Designing a minibinder against a Chlamydiota restriction enzyme R domain protein

A tryptophan on a beta strand is the landmark of this site, which also takes in neighbouring strands, loops and a short helix. The target is a type I restriction enzyme R protein N-terminal domain-containing protein from Chlamydiota, possibly just one domain of it, and the binder has 85 residues. The structures and binding changes described here all come from prediction, and none has been tested at the bench.

Target sequence: MASEKIYCPIRQEWVAALPEEYVRQSLITKMIRQLGFPVGLMGVERELSLMPHLSQAKMIPDRRIDIVCFGQGIHPAHALYPLLVIECKAVNLSTKVINQVTGYNHFLGAYFIAVANQHEIKFGWQNALKKEYAFIDFIPTYQDLLKSCQGLLNPPNK

Starting binder: METITEFGGRKYRITIENFDVDDFVKVKLISLHGNMALFEAETKKGRKLRFLYFIGTGRIYINSNGSRSRKRKREKVRIRITEIE

That tryptophan is Trp125. In the starting design, the binder's Ser31, His33, Met36 and Leu38 gather around it, while its Phe54 and Arg59 meet Asp144 on the target's helix. Each candidate is made from the baseline, the best design so far, and compared with it. Mutations are always in the binder.

The first candidate changes phenylalanine 54 to arginine, replacing a ring that rests against the target's Pro140 and Asp144. Predicted affinity decreases, and the binder can no longer be placed with confidence. Arginine might seem a natural partner for an aspartate, but Arg59 already fills that role, and a second charge is probably a poor substitute for nonpolar cover over the proline.

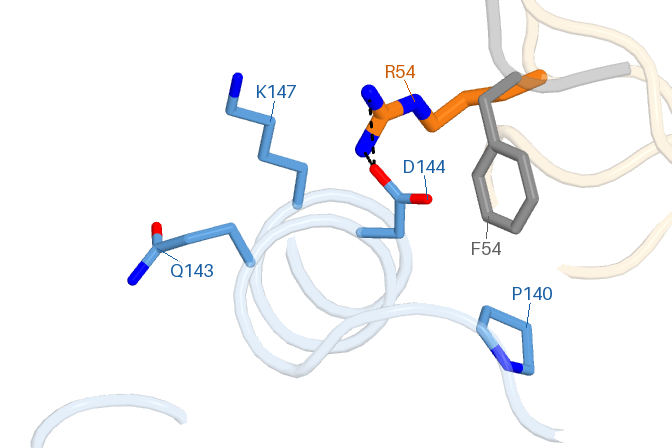
Phenylalanine 54 to arginine near Pro140, Gln143, Asp144 and Lys147, with the old side chain gray, the new one orange and target residues blue. Here and below, any dashes link polar atoms that lie close in one sampled model; some don't hold up in repeat predictions, and the text doesn't count them.

Next come isoleucine 30 to histidine, asparagine 35 to glutamine and tyrosine 61 to asparagine. Ile30 grazes the target's Asn127, Asn35 hydrogen bonds from a loop to the backbone of Lys147, and Tyr61 lies against Phe138. Together they lower predicted affinity and leave the binding mode uncertain. Losing the aromatic contact is a plausible cause, though any of the three could be responsible.

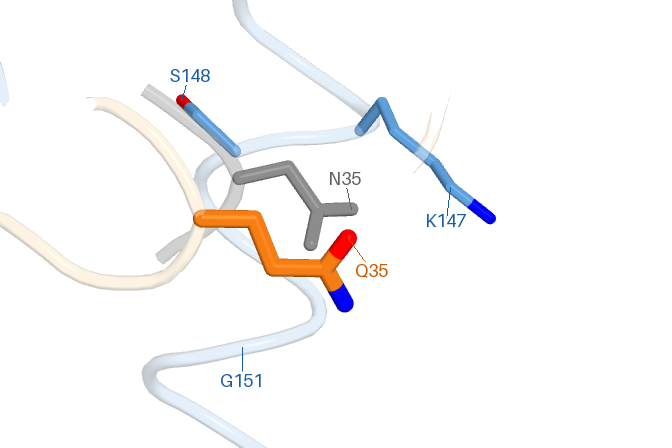
Asparagine 35 to glutamine, with the target's Lys147, Ser148 and Gly151.

Threonine 5 to serine and lysine 76 to aspartate alter a strand and a loop at positions with no lasting contact with the target. Predicted affinity is essentially unchanged. The new residues also stay clear of the interface, which likely explains why even a charge reversal is tolerated. Binder Thr57 picks up a hydrogen bond to Asp144, without evident benefit.

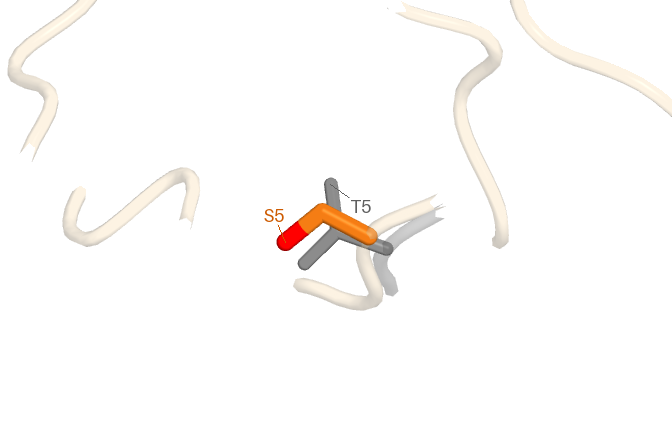
Threonine 5 to serine, with no target residue near enough to draw.

Another candidate pairs leucine 52 to methionine with arginine 68 to isoleucine. Leu52 lightly contacts the target's Trp125, Ile136, Phe138 and Pro140, and Arg68 brushes Asp137. Predicted affinity holds steady. Met52 settles against Trp125 and Ile136, and Ile68 against Phe138, so the chemistry looks compatible, but the extra packing brings no gain and the contacts do not say why.

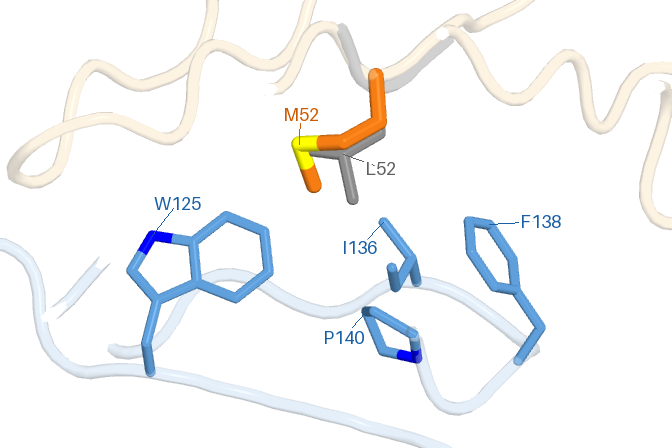
Leucine 52 to methionine among the target's Trp125, Ile136, Phe138 and Pro140.

Serine 31 to isoleucine, leucine 52 to histidine and arginine 59 to lysine are tried together. Ser31 hydrogen bonds to the target's Trp125, Leu52 borders the hydrophobic patch beside it, and Arg59 forms a salt bridge with Asp144. Here predicted affinity decreases, and no reliable complex emerges. Each mutation is suspect: isoleucine lacks the hydroxyl, histidine brings polarity into greasy surroundings, and lysine keeps the charge but offers fewer ways to hydrogen bond.

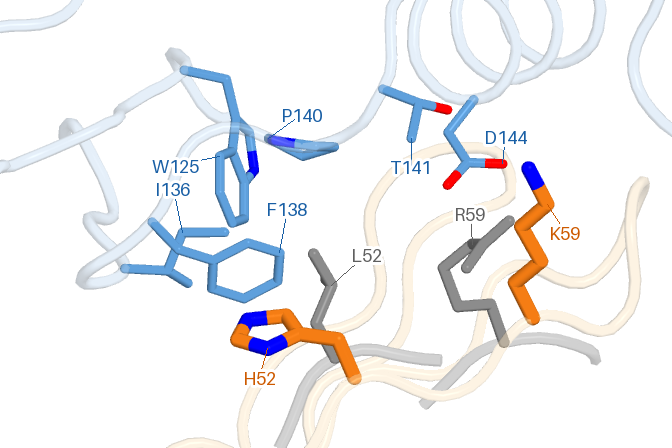
Leucine 52 to histidine and arginine 59 to lysine, with the target's Trp125, Ile136, Phe138, Pro140, Thr141 and Asp144.

Asparagine 63 to glutamine lengthens a strand residue that hydrogen bonds to the target's Asp137. Predicted affinity increases, and this becomes the baseline. Gln63 gives up the hydrogen bond and lies against Ile136 and Asp137, while binder Leu38 also reaches Ile136. The extra methylene appears to buy packing that is worth more than the polar contact.

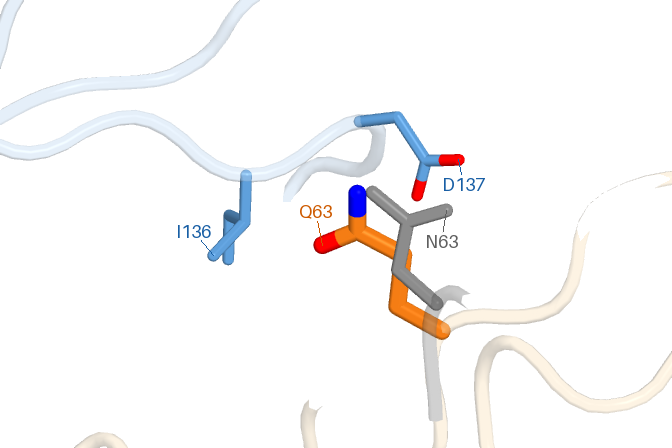
Asparagine 63 to glutamine beside the target's Ile136 and Asp137.

The following candidate combines arginine 59 to lysine, glutamine 63 to proline and arginine 70 to glutamate. Arg59 pairs with the target's Asp144, Gln63 covers Ile136 and Asp137, and Arg70 binds both the side chain and backbone of Asp137 while leaning on Phe138. Predicted affinity decreases sharply, with no trustworthy placement of the binder. Proline could disrupt the strand, and glutamate would face a like charge, but their effects cannot be separated from that of the lysine.

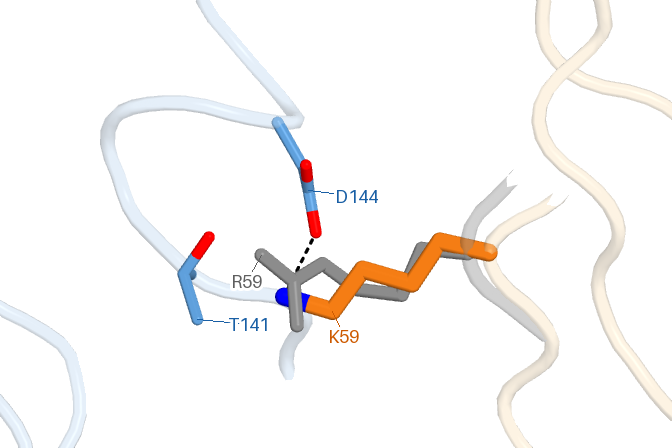
Arginine 59 to lysine near the target's Thr141 and Asp144.

Histidine 33 to phenylalanine comes with phenylalanine 54 to valine. His33 sits among the target's Phe112, Trp125 and Leu152, and Phe54 covers Pro140 and Asp144. There is no appreciable change in predicted affinity, so the baseline stays. Phe33 keeps the histidine's partners and adds Tyr111, whereas Val54 retains only Asp144. A gain and a loss may be cancelling, or both may be neutral.

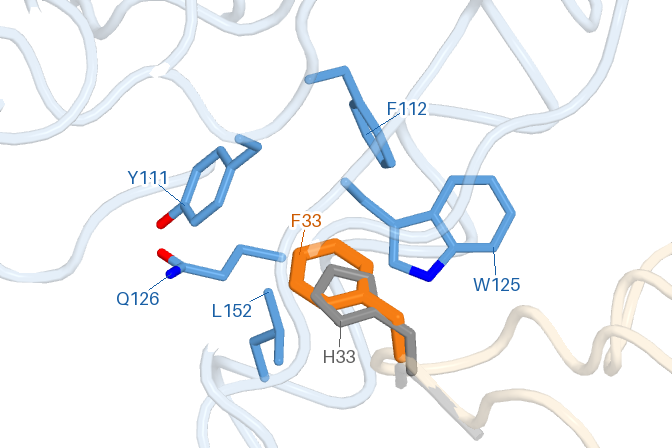
Histidine 33 to phenylalanine among the target's Tyr111, Phe112, Trp125, Gln126 and Leu152.

Lysine 71 to arginine affects a residue that only skims the target's Leu35. Predicted affinity stays level. The arginine finds no regular partner, as one might expect at the fringe of the interface.

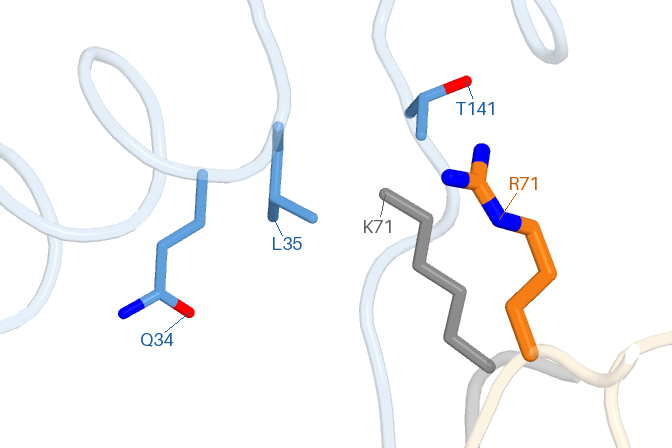
Lysine 71 to arginine, with the target's Gln34, Leu35 and Thr141.

Arginine 50 to histidine shortens a strand residue that hydrogen bonds to the backbone of the target's Phe135. The result is a decrease in predicted affinity. His50 makes no sustained contact, presumably because it cannot span the distance that arginine does.

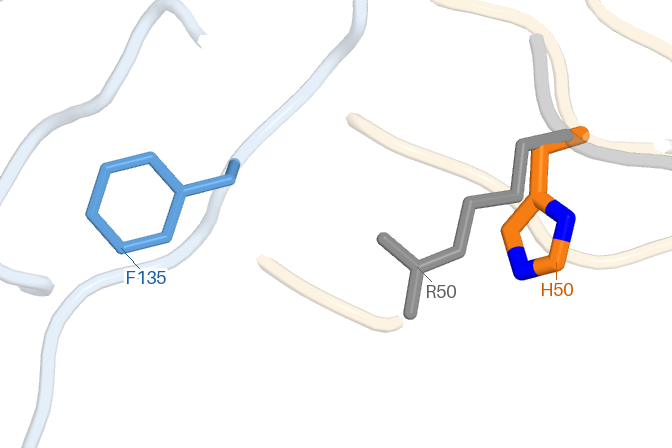
Arginine 50 to histidine near the target's Phe135.

Leucine 38 to methionine changes a side chain nestled against the target's Trp125 and Ile136. Predicted affinity remains about where it was. Met38 keeps Trp125 but not Ile136, and Arg50 loses its bond to Phe135, while the binder's Asn35 draws closer to Ser148 and Gly151. These shifts may offset one another.

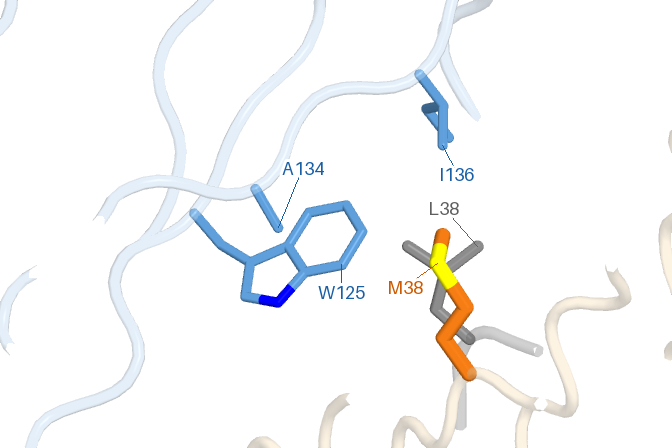
Leucine 38 to methionine, with the target's Trp125, Ala134 and Ile136.

Histidine 33 to phenylalanine returns, now with asparagine 35 to serine and lysine 71 to valine. His33 contacts the target's Phe112, Trp125 and Leu152, Asn35 bonds to the Lys147 backbone, and Lys71 grazes Leu35. Predicted affinity increases, and all three are carried forward. Phe33 again reaches Tyr111. Ser35 keeps the Lys147 bond, adds a main-chain hydrogen bond with Ser148 and touches Pro156, while Val71 stays off the target. Binder Phe54 also extends onto Leu145 and Ser148. A nonpolar ring in the aromatic cluster and a small loop residue may seat the binder closer to the helix, though no single mutation can be credited.

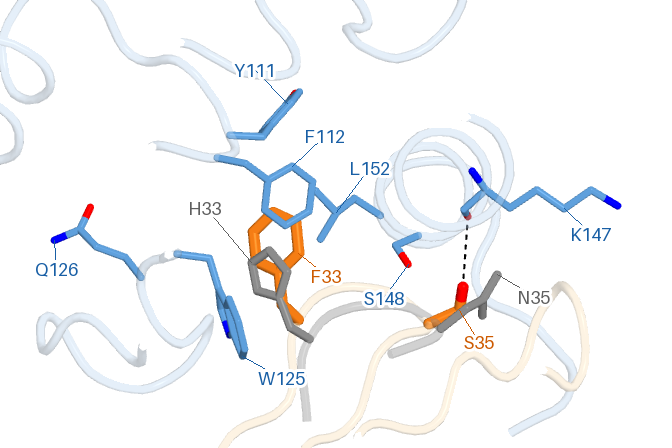
Histidine 33 to phenylalanine and asparagine 35 to serine, with the target's Tyr111, Phe112, Trp125, Gln126, Lys147, Ser148 and Leu152.

On this baseline, arginine 50 to histidine is combined with phenylalanine 54 to valine. Arg50 now only brushes the target's Phe135, while Phe54 spans Pro140, Asp144, Leu145 and Ser148. A large decrease in predicted affinity follows. His50 is again out of contact, Val54 holds only Asp144, and Arg59 loses a hydrogen bond to Thr141. The histidine was costly alone, but the steeper fall suggests that valine is also too small here, and may have masked a benefit from Phe33 earlier.

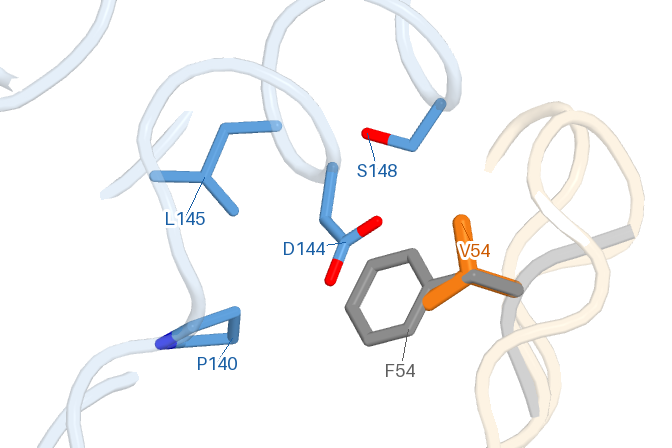
Phenylalanine 54 to valine, with the target's Pro140, Asp144, Leu145 and Ser148.

Phenylalanine 7 to leucine is then paired with glutamine 63 to isoleucine. Phe7 rests on the target's Asn127, and Gln63 by now makes only glancing contact with Asp137. Predicted affinity increases, making this the baseline. Leu7 only skims Asn127, Leu129 and Lys130, while Ile63 fits against Ile136 and Phe138. Isoleucine is the likelier contributor, since it suits both a strand and these nonpolar neighbours.

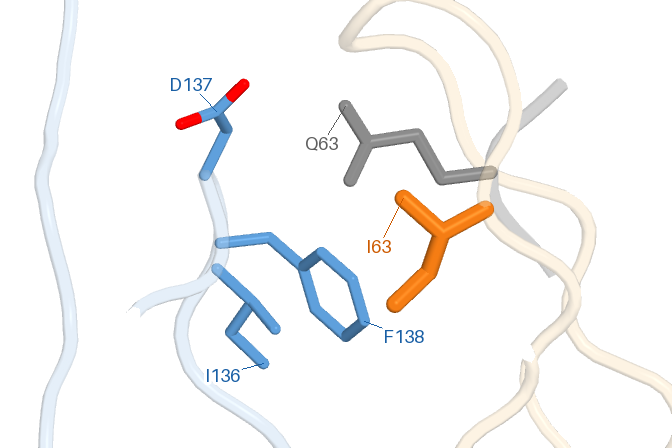
Glutamine 63 to isoleucine beside the target's Ile136, Asp137 and Phe138.

A further candidate makes phenylalanine 19 to glutamate, isoleucine 60 to valine and isoleucine 63 to glutamine. Of the old residues, only Ile63 engages the target, at Ile136 and Phe138. Predicted affinity decreases. Gln63 makes just faint contact with that stretch, and Glu19 and Val60 remain away from it. Lost packing is the simplest explanation, although the other two could disturb the binder's fold.

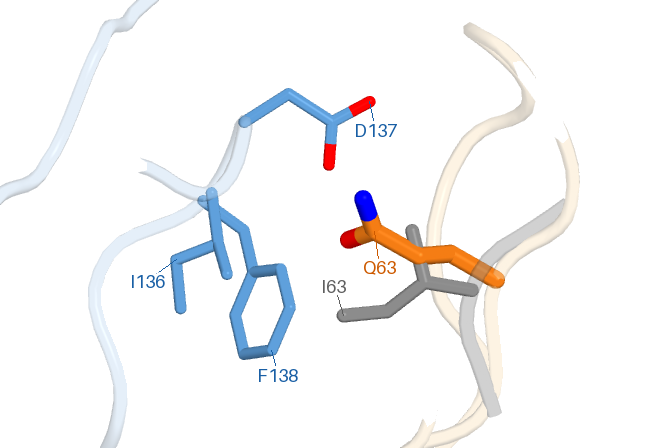
Isoleucine 63 to glutamine, with the target's Ile136, Asp137 and Phe138.

Isoleucine 63 to glutamine is also tried with valine 77 to threonine, changing the residue against the target's Ile136 and Phe138 along with a loop residue outside the interface. Once more, predicted affinity decreases. Gln63 merely grazes Ile136 and Asp137, and Thr77 finds no partner. Two declines with different companion mutations strengthen the case for isoleucine.

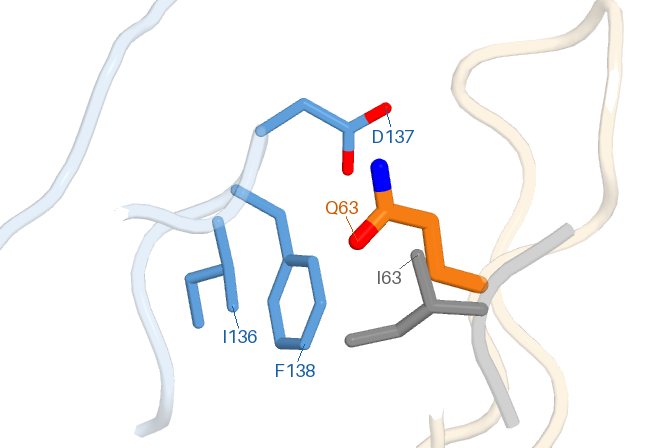
Isoleucine 63 to glutamine in this candidate, near the target's Ile136, Asp137 and Phe138.

The best design overall therefore carries Leu7, Phe33, Ser35, Ile63 and Val71. Its predicted affinity is far above that of the start, and its interface is modelled with confidence.

Final binder: METITELGGRKYRITIENFDVDDFVKVKLISLFGSMALFEAETKKGRKLRFLYFIGTGRIYIISNGSRSRVRKREKVRIRITEIE

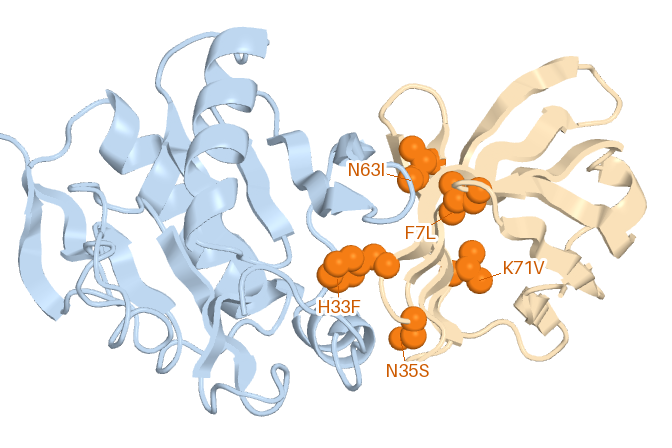
The final complex, with the target pale blue, the binder pale orange and side chains that differ from the start as orange spheres.

The predictions favor a binder that covers this target's hydrophobic surface and anchors its edges with polar contacts. Around the target's Trp125, that means a hydrogen-bonding Ser31, phenylalanine at 33 reaching Tyr111 and Phe112, and nonpolar residues at 36, 38 and 52, with leucine or methionine tolerated at the latter two. Over Ile136 and Phe138, they favor isoleucine at 63, with Tyr61 alongside. Along the helix, the favored design has phenylalanine at 54, arginine at 59 for Asp144, and serine at 35 against the backbone of Lys147 and Ser148, while Arg50 supplies the reach to the Phe135 backbone.

The predictions argue most directly against arginine at 54 and histidine at 50. Valine at 54, lysine at 59, proline at 63, glutamate at 70 and polar replacements at 52 or 61 are also best avoided, though these were tested only alongside other mutations.